# Shaping a minibinder against thymidylate kinase

The starting design, a 94-residue minibinder, sets three helices against a largely helical face of bacterial thymidylate kinase. All structures and outcomes here are computed, and none has been tested in an experiment.

Target: MAGFFISFEGIDFCGKSEQSRGLCERLRQAGYDNVEFLREPGGVEIAEAIRKILLDTRHAGLNERTEILLYSAARAQITGERILPALHAGKIIVADRYVDSTTVYQGYGRGLDLEFVRAVNHFATRGTLPHVTFLIDLPVEVAHGRQQRNGLAKDRLENESEEFHQRVRAAYLKIAAAEPQRIIVINGDQSIAAIGDDVDKNLRQKFGLQV

Starting design: HDDFDDENFDFGINSDPLVAEALRKAARLVVSLERRARGEPDNLEEDEDSLFGFLLESKSRRALPAVILFLVRWLRAEARGQSAEEFVDEFFSR

This is the structural model for those sequences.
């Protein structure tokens, strides 16, 4: 089987982690033995060090331009070290965030030069894109309600204003509209099981994965 | 094996002055990041402005791959417990 690359995207607290990990389990139970789960920015040990720097609230004054360079270094490392070798070995990769996060958070959210963001993304990914990206979409207020009810600690990006998160959500929907064959919007205001059913249905119908 | 693991990879420091300048700015940035994390005096805002102001210029963007590779190597050194100052000294010593 040729390698296959799936990514999950969305605003914080949209349920990406539950969905990406759940998909890995369902793929393995369906008989796909070569499924690899990756989480950005903390997919490898070095990327985890970056994650601590970027997400530690004690350093909330970190410049947005430093963010894109550090995120891009993490992505370049995980792409070269994990993603490309796994795809060449015919594995299924399930990533919790990838290149679209940089476009949306640093590009549209922070207002960085989009041509610069594109150049950084192209280098960091080696031109590699997911075959499919599931955008778990829900209103910012719904996501914030989940964070508050669950008592989850905020990281640096999660401490941003509501206006920032509204820009991020809007930007996700914008890029999904521009790439509808690659980026599939899933209604995130559903149960975990219902969201997973929608993901699996798309994988079966559009990509022939028997999950 | 990819470029990020090649210790002998030529960054172009001796042959491209824009790359050399970008890497020196990146070196200051990583030292400032480490100092801020330790609660030590730092020039983080100035070092951020210096590097990014340089990279936003169109002719300097060709140094972007070298800066990213430098950062990857620094983060590997950080993961092993090497200080940013030791990493920078080693990197530029050839």

The binder's third helix lies along a hydrophobic strip running from the target's Ile46 and Ile53 to Val120 and Phe123. Its second helix covers the target's Leu69 and Phe116 and offers acidic side chains to Arg65 and Thr66. Each new design modifies the best so far, called the template.

## The second helix and the interface rim

The binder's Glu48 hydrogen-bonds to the target's Asn63 and Thr66, Phe52 touches Arg65, Leu69 and Phe116, and Val72 meets Ala73 and Gln77. What do E48D, F52Y and V72A do together? The modelled interaction gets stronger, and this design becomes the template. Asp48 forms a salt bridge with the target's Arg65 while still bonding to Thr66, Tyr52 hydrogen-bonds to the Asp113 backbone, and Ala72 keeps Ala73. The polar pairings may help, though no change is tested alone.

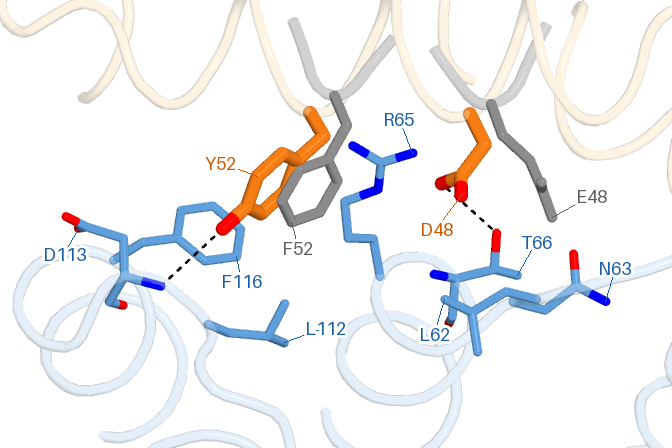
E48D and F52Y near the target's Arg65, Thr66 and Asp113, with old side chains gray, new ones orange and target residues blue. Only one of the repeated predictions is pictured each time, with dashes for its possible hydrogen bonds; a bond that most other predictions lack is treated as absent in the text.

How about F4W and A79R, where the binder's Phe4 rests on the target's Ala76, Phe123 and Arg126, and Ala79 on Glu45? The modelled interaction holds about steady, so the template stays. Trp4 trades the target's Phe123 for Gly80, and Arg79 pairs with Glu45, but Tyr52 loses its hydrogen bond. Gains and losses may cancel.

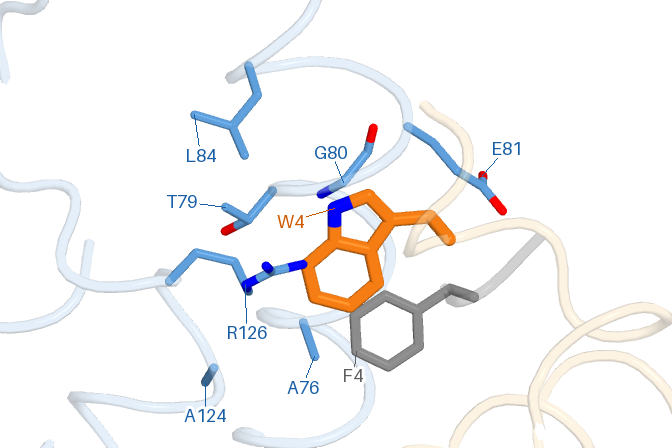
F4W beside the target's Ala76, Gly80 and Arg126.

Suppose F4Y alters that same phenylalanine while L75F replaces a leucine touching the target's Ile50. What follows? The modelled interaction gets far weaker, with no reliable placement of the binder. Since position 4 accepted tryptophan, crowding at 75 is a plausible cause.

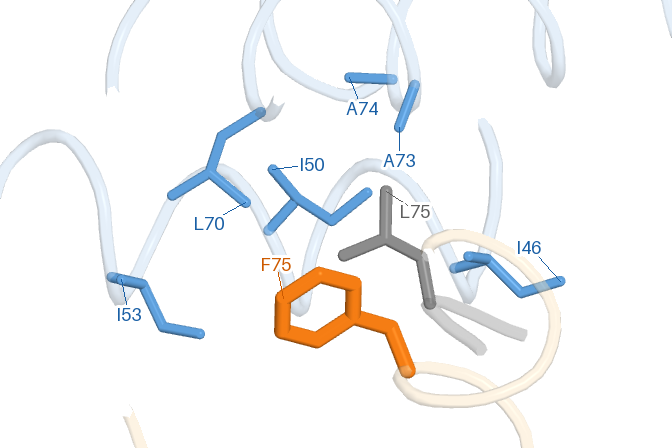
L75F among the target's Ile46, Ile50 and Ile53.

The binder's Ala37 touches the target's Asp56, Leu44 grazes Asn63, and Ala72 sits on Ala73. Where do A37E, L44V and A72E lead? To a weaker modelled interaction. Glu37 gains a salt bridge with the target's Lys52, but Val44 has no steady partner and Glu72 lands near Glu81, where like charges probably repel.

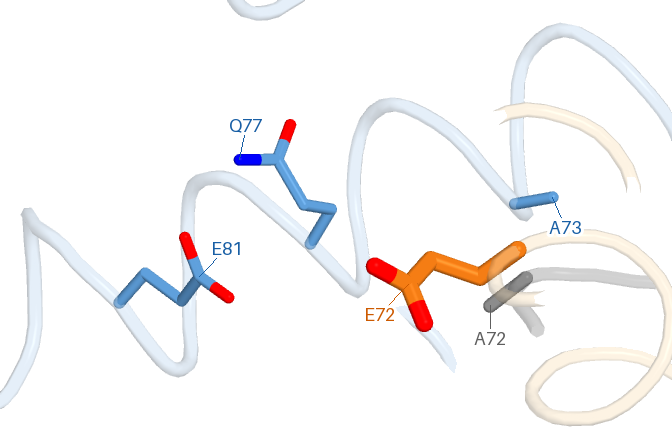
A72E with the target's Ala73, Gln77 and Glu81.

## Around the hydrophobic strip

What if L44F and L64F put rings at the leucine grazing the target's Asn63 and the one contacting Phe116, Ala119 and Val120? The modelled interaction weakens sharply, and no dependable pose emerges. A ring may be too bulky for the site at 64.

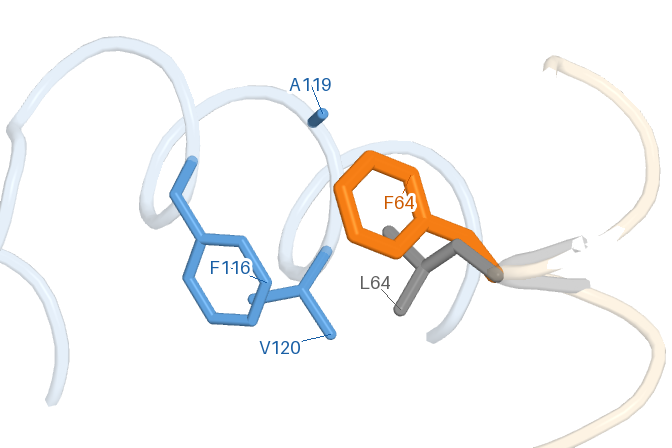
L64F facing the target's Phe116, Ala119 and Val120.

The binder's Leu71 meets the target's Leu69, Trp74 covers Ile53 and Leu70, and Ala79 touches Glu45. How does a design with L71F, W74A and A79Q fare? Its modelled interaction is much weaker and its position uncertain. Removing tryptophan's broad hydrophobic surface is one likely cost.

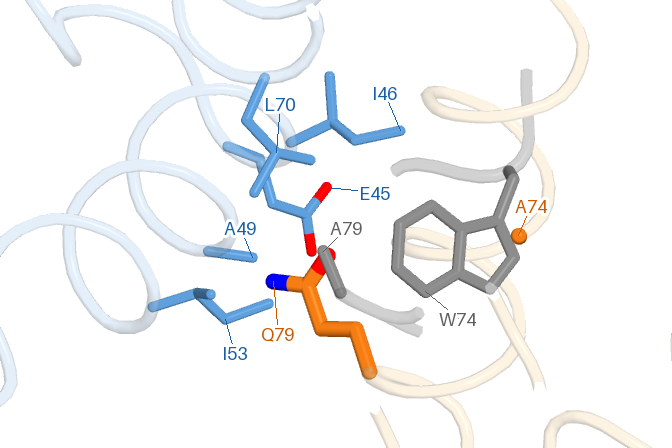
A79Q and W74A near the target's Glu45, Ile53 and Leu70.

And R36P with A72D, replacing residues that lie against the target's Thr57 and Ala73? The modelled interaction becomes far weaker, without a convincing pose. Proline could disrupt the first helix, and aspartate again brings an acid toward the target's Glu81.

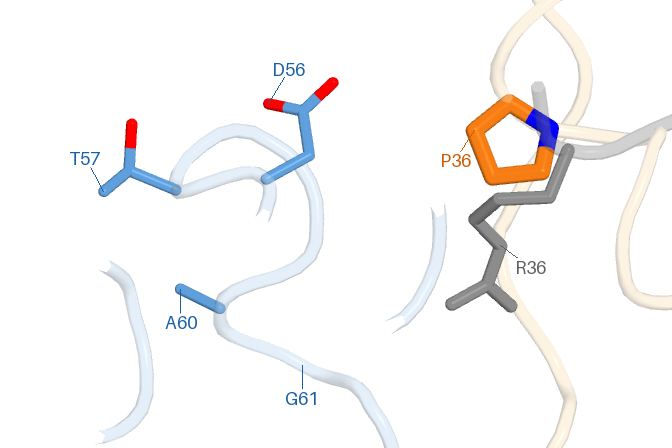
R36P beside the target's Asp56 and Thr57.

The binder's Phe4 leans on the target's Ala76, Phe123 and Arg126, Leu71 on Leu69, and Arg76 pairs with Glu81. What comes of F4S, L71Q and R76H? A much weaker modelled interaction, with no trustworthy arrangement. Making two hydrophobic contact residues polar probably costs packing.

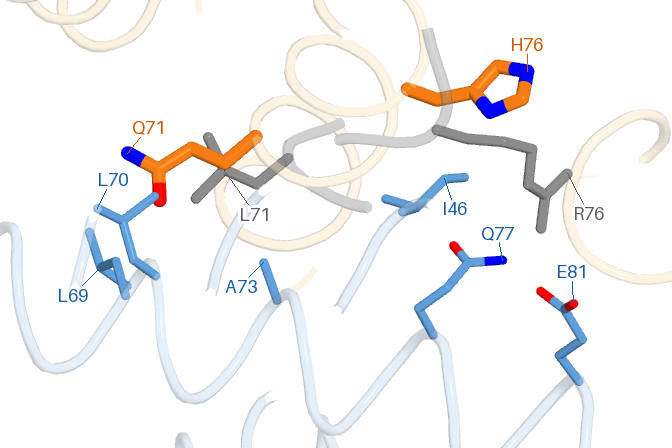
R76H and L71Q near the target's Leu69, Gln77 and Glu81.

What happens with L44M, at the leucine brushing the target's Asn63, and P65A, at a proline touching Phe123? The modelled interaction strengthens, making this the new template. Met44 only skims the target's Leu62 and Thr66, and Ala65 keeps Phe123. The contacts explain little, though alanine may suit the third helix better.

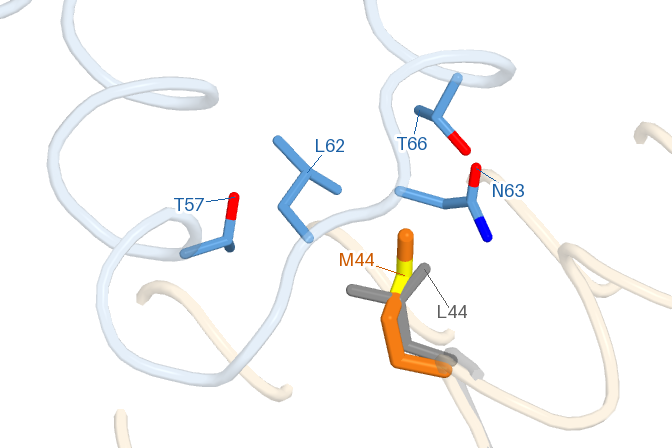
L44M near the target's Leu62, Asn63 and Thr66.

## Where the second and third helices meet the target

The binder's Asp48 bonds to the target's Arg65 and Thr66, Tyr52 lies against Arg65 and Phe116, and Leu75 meets Ile50. What is the effect of D48G, Y52K and L75P? The modelled interaction turns far weaker, leaving the binding mode unresolved. Losing the acid, putting lysine near the target's arginine and replacing leucine with proline could each contribute.

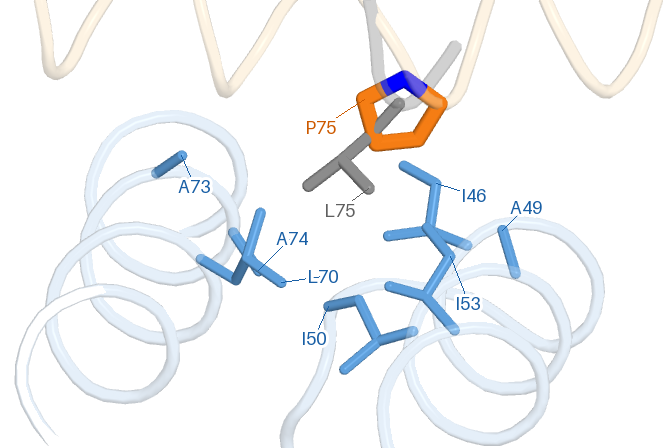
L75P, overlaid on the template's pose, near the target's Ile46, Ile50 and Ile53.

Now take the binder's Leu64, on the target's Phe116, Ala119 and Val120, and Ile68, on Ala73, Val120 and Phe123. How do L64I and I68F compare? The modelled interaction is a great deal weaker. Ile64 only grazes the target's Val120, Phe68 exchanges Ala73 for Leu69 and Ser72, and Asp48 loses its salt bridge. The larger ring may push the helix out of its seat.

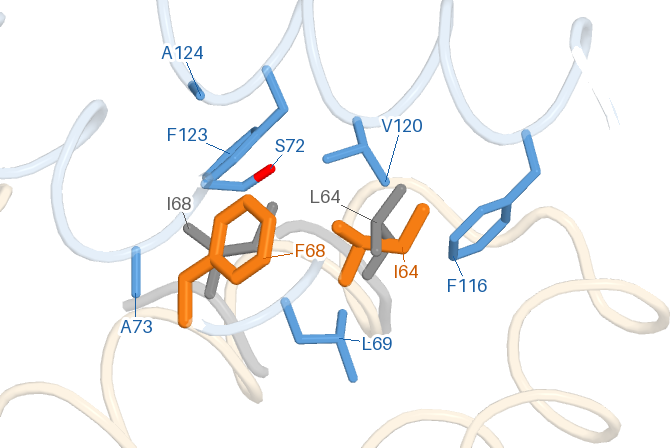
I68F and L64I near the target's Leu69, Val120 and Phe123.

What about L64V at that same leucine, plus E45K at a binder loop residue with no steady partner? The modelled interaction is essentially unchanged, and the template stays. Lys45 remains unengaged, while Val64 reaches the target's Ala119, Val120 and Phe123. Branching alone therefore seems unlikely to explain the isoleucine result.

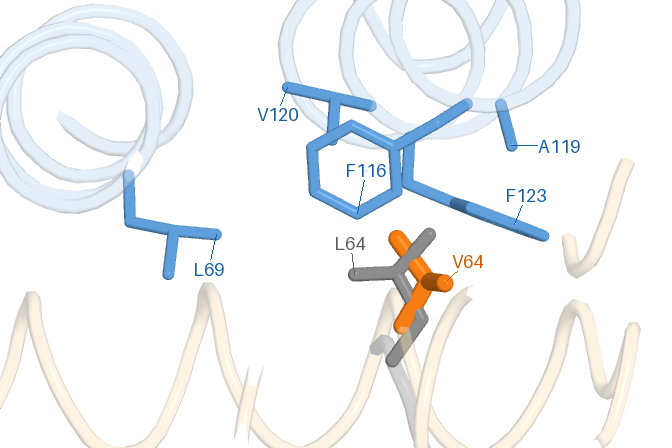
L64V beside the target's Ala119, Val120 and Phe123.

The binder's Asp49 pairs with the target's Arg65, Leu55 touches Phe116, and Glu78 skims Ala49 and Lys52. Where do D49E, L55K and E78F take the design? The modelled interaction gets far weaker, and the binder finds no clear position. Lysine may be a poor partner for the target's hydrophobic Phe116.

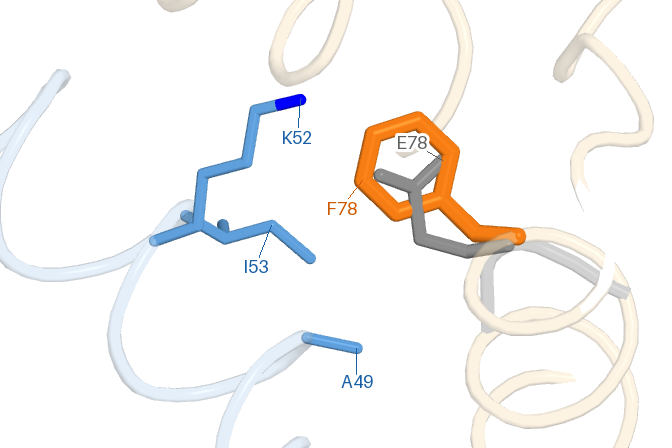
E78F, overlaid on the template's pose, near the target's Ala49, Lys52 and Ile53.

What results when L71W and A79H enlarge the residues touching the target's Leu69 and Glu45? Placement becomes unreliable, and the modelled interaction is much weaker. Since position 79 accepted arginine, the tryptophan at 71 is the likelier source of crowding.

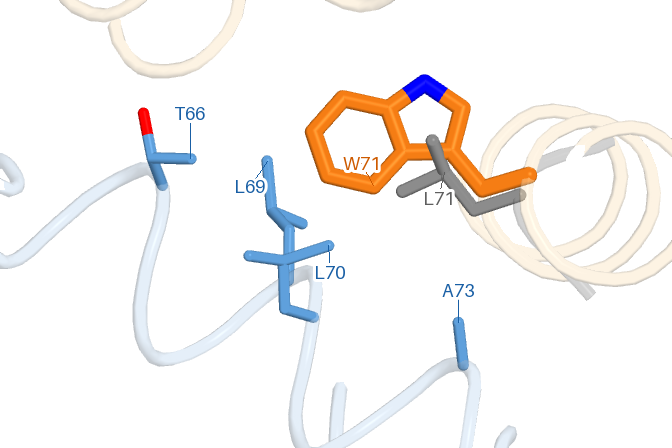
L71W among the target's Thr66, Leu69, Leu70 and Ala73.

The binder's Arg36 rests on the target's Thr57, Asp49 pairs with Arg65, and Leu71 meets Leu69. How do R36H, D49T and L71V perform? They weaken the modelled interaction. His36 only brushes the target's Arg58 and His59, Thr49 holds Arg65 by a hydrogen bond instead of a salt bridge, and Val71 shifts to Ala73. The shorter replacements at 36 and 71 may fit more loosely.

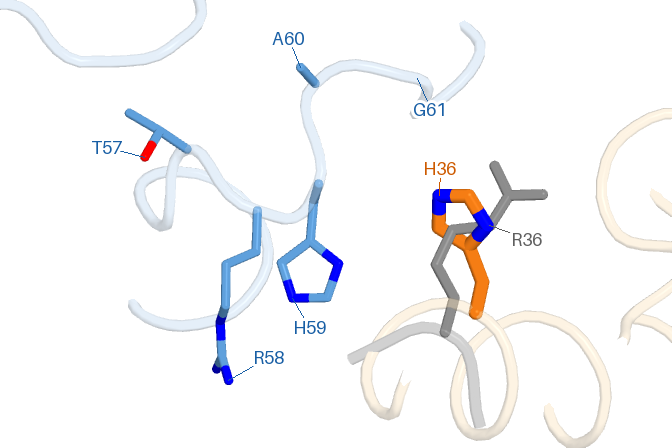
R36H near the target's Thr57, Arg58 and His59.

Consider E45V at the binder's unengaged loop residue, L55F at its contact with the target's Phe116, and L64A at the leucine spanning Phe116, Ala119 and Val120. What do they yield? A far weaker modelled interaction. Phe55 keeps its partner, but neither Val45 nor Ala64 makes steady contact, and Asp48 loses its salt bridge. Alanine at 64 is probably too short.

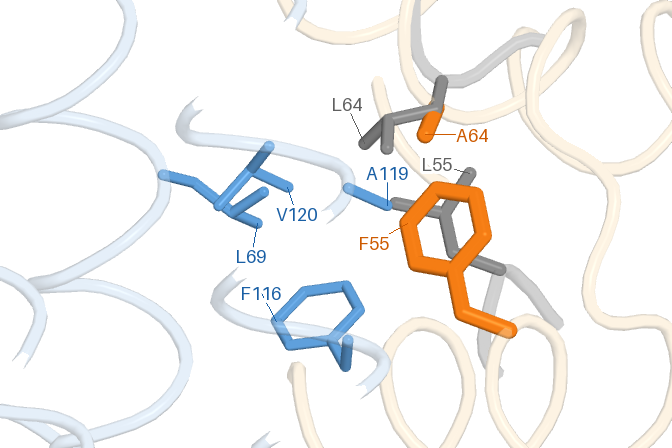
L64A and L55F near the target's Phe116, Ala119 and Val120.

The binder's Glu45 has no steady partner, Arg76 now touches the target's Gln77, and Glu78 skims Ala49 and Lys52. What do E45V, R76P and E78H bring? The modelled interaction gets stronger, and all three are carried forward. Pro76 settles against the target's Ile46 and His78 against Ile53, while Val45 stays unengaged. Fuller coverage of these isoleucines may outweigh the loss of Asp48's salt bridge.

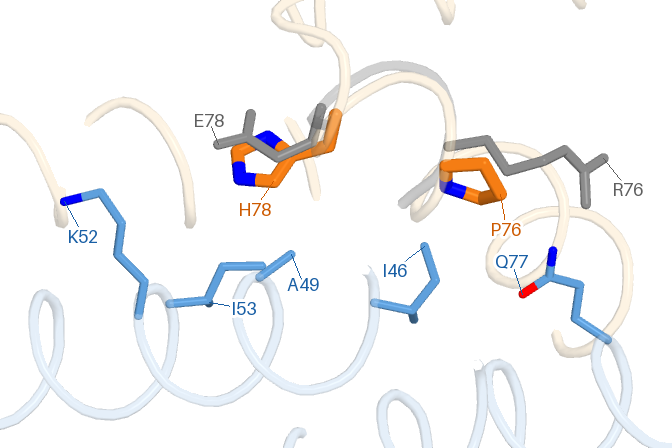
R76P and E78H beside the target's Ile46 and Ile53.

## The whole interface

That last design is the best overall, with a confidently predicted interface and a modelled interaction far stronger than the starting design's. It carries L44M, E45V, E48D, F52Y, P65A, V72A, R76P and E78H.

Final design: HDDFDDENFDFGINSDPLVAEALRKAARLVVSLERRARGEPDNMVEDDDSLYGFLLESKSRRALAAVILFLARWLPAHARGQSAEEFVDEFFSR

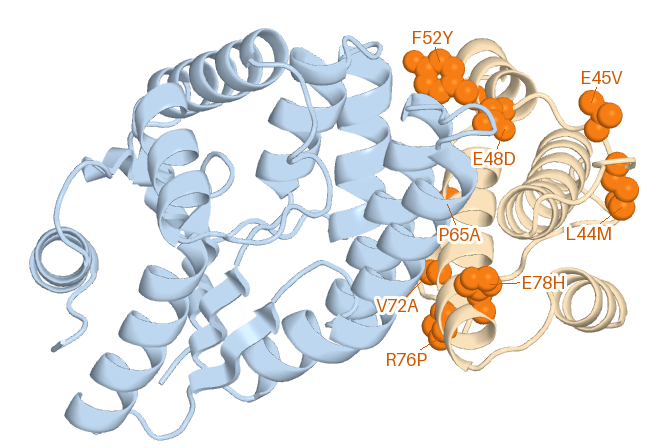
The final complex, with the target pale blue, the binder pale orange and side chains that differ from the start as orange spheres.

Because changes always came in groups, individual preferences remain inferences. The predictions favor close-fitting hydrophobic coverage: binder Leu64 or Val64 near the target's Val120, Ile68 on Ala73, Leu71 on Leu69, and Trp74 and Leu75 over Ile46, Ile50 and Ile53, extended by Pro76 and His78. They also favor an aromatic binder residue at 4 near the target's Phe123 and Arg126, with Tyr52 and Leu55 against Phe116.

At the polar edge, they favor binder aspartates at 48 and 49 facing the target's Asn63, Arg65 and Thr66. They argue against aromatic rings at binder positions 64, 68, 71 and 75, alanine at 64 or 74, and an acid at 72, where a small neutral side chain suits the space by the target's Ala73 and Glu81.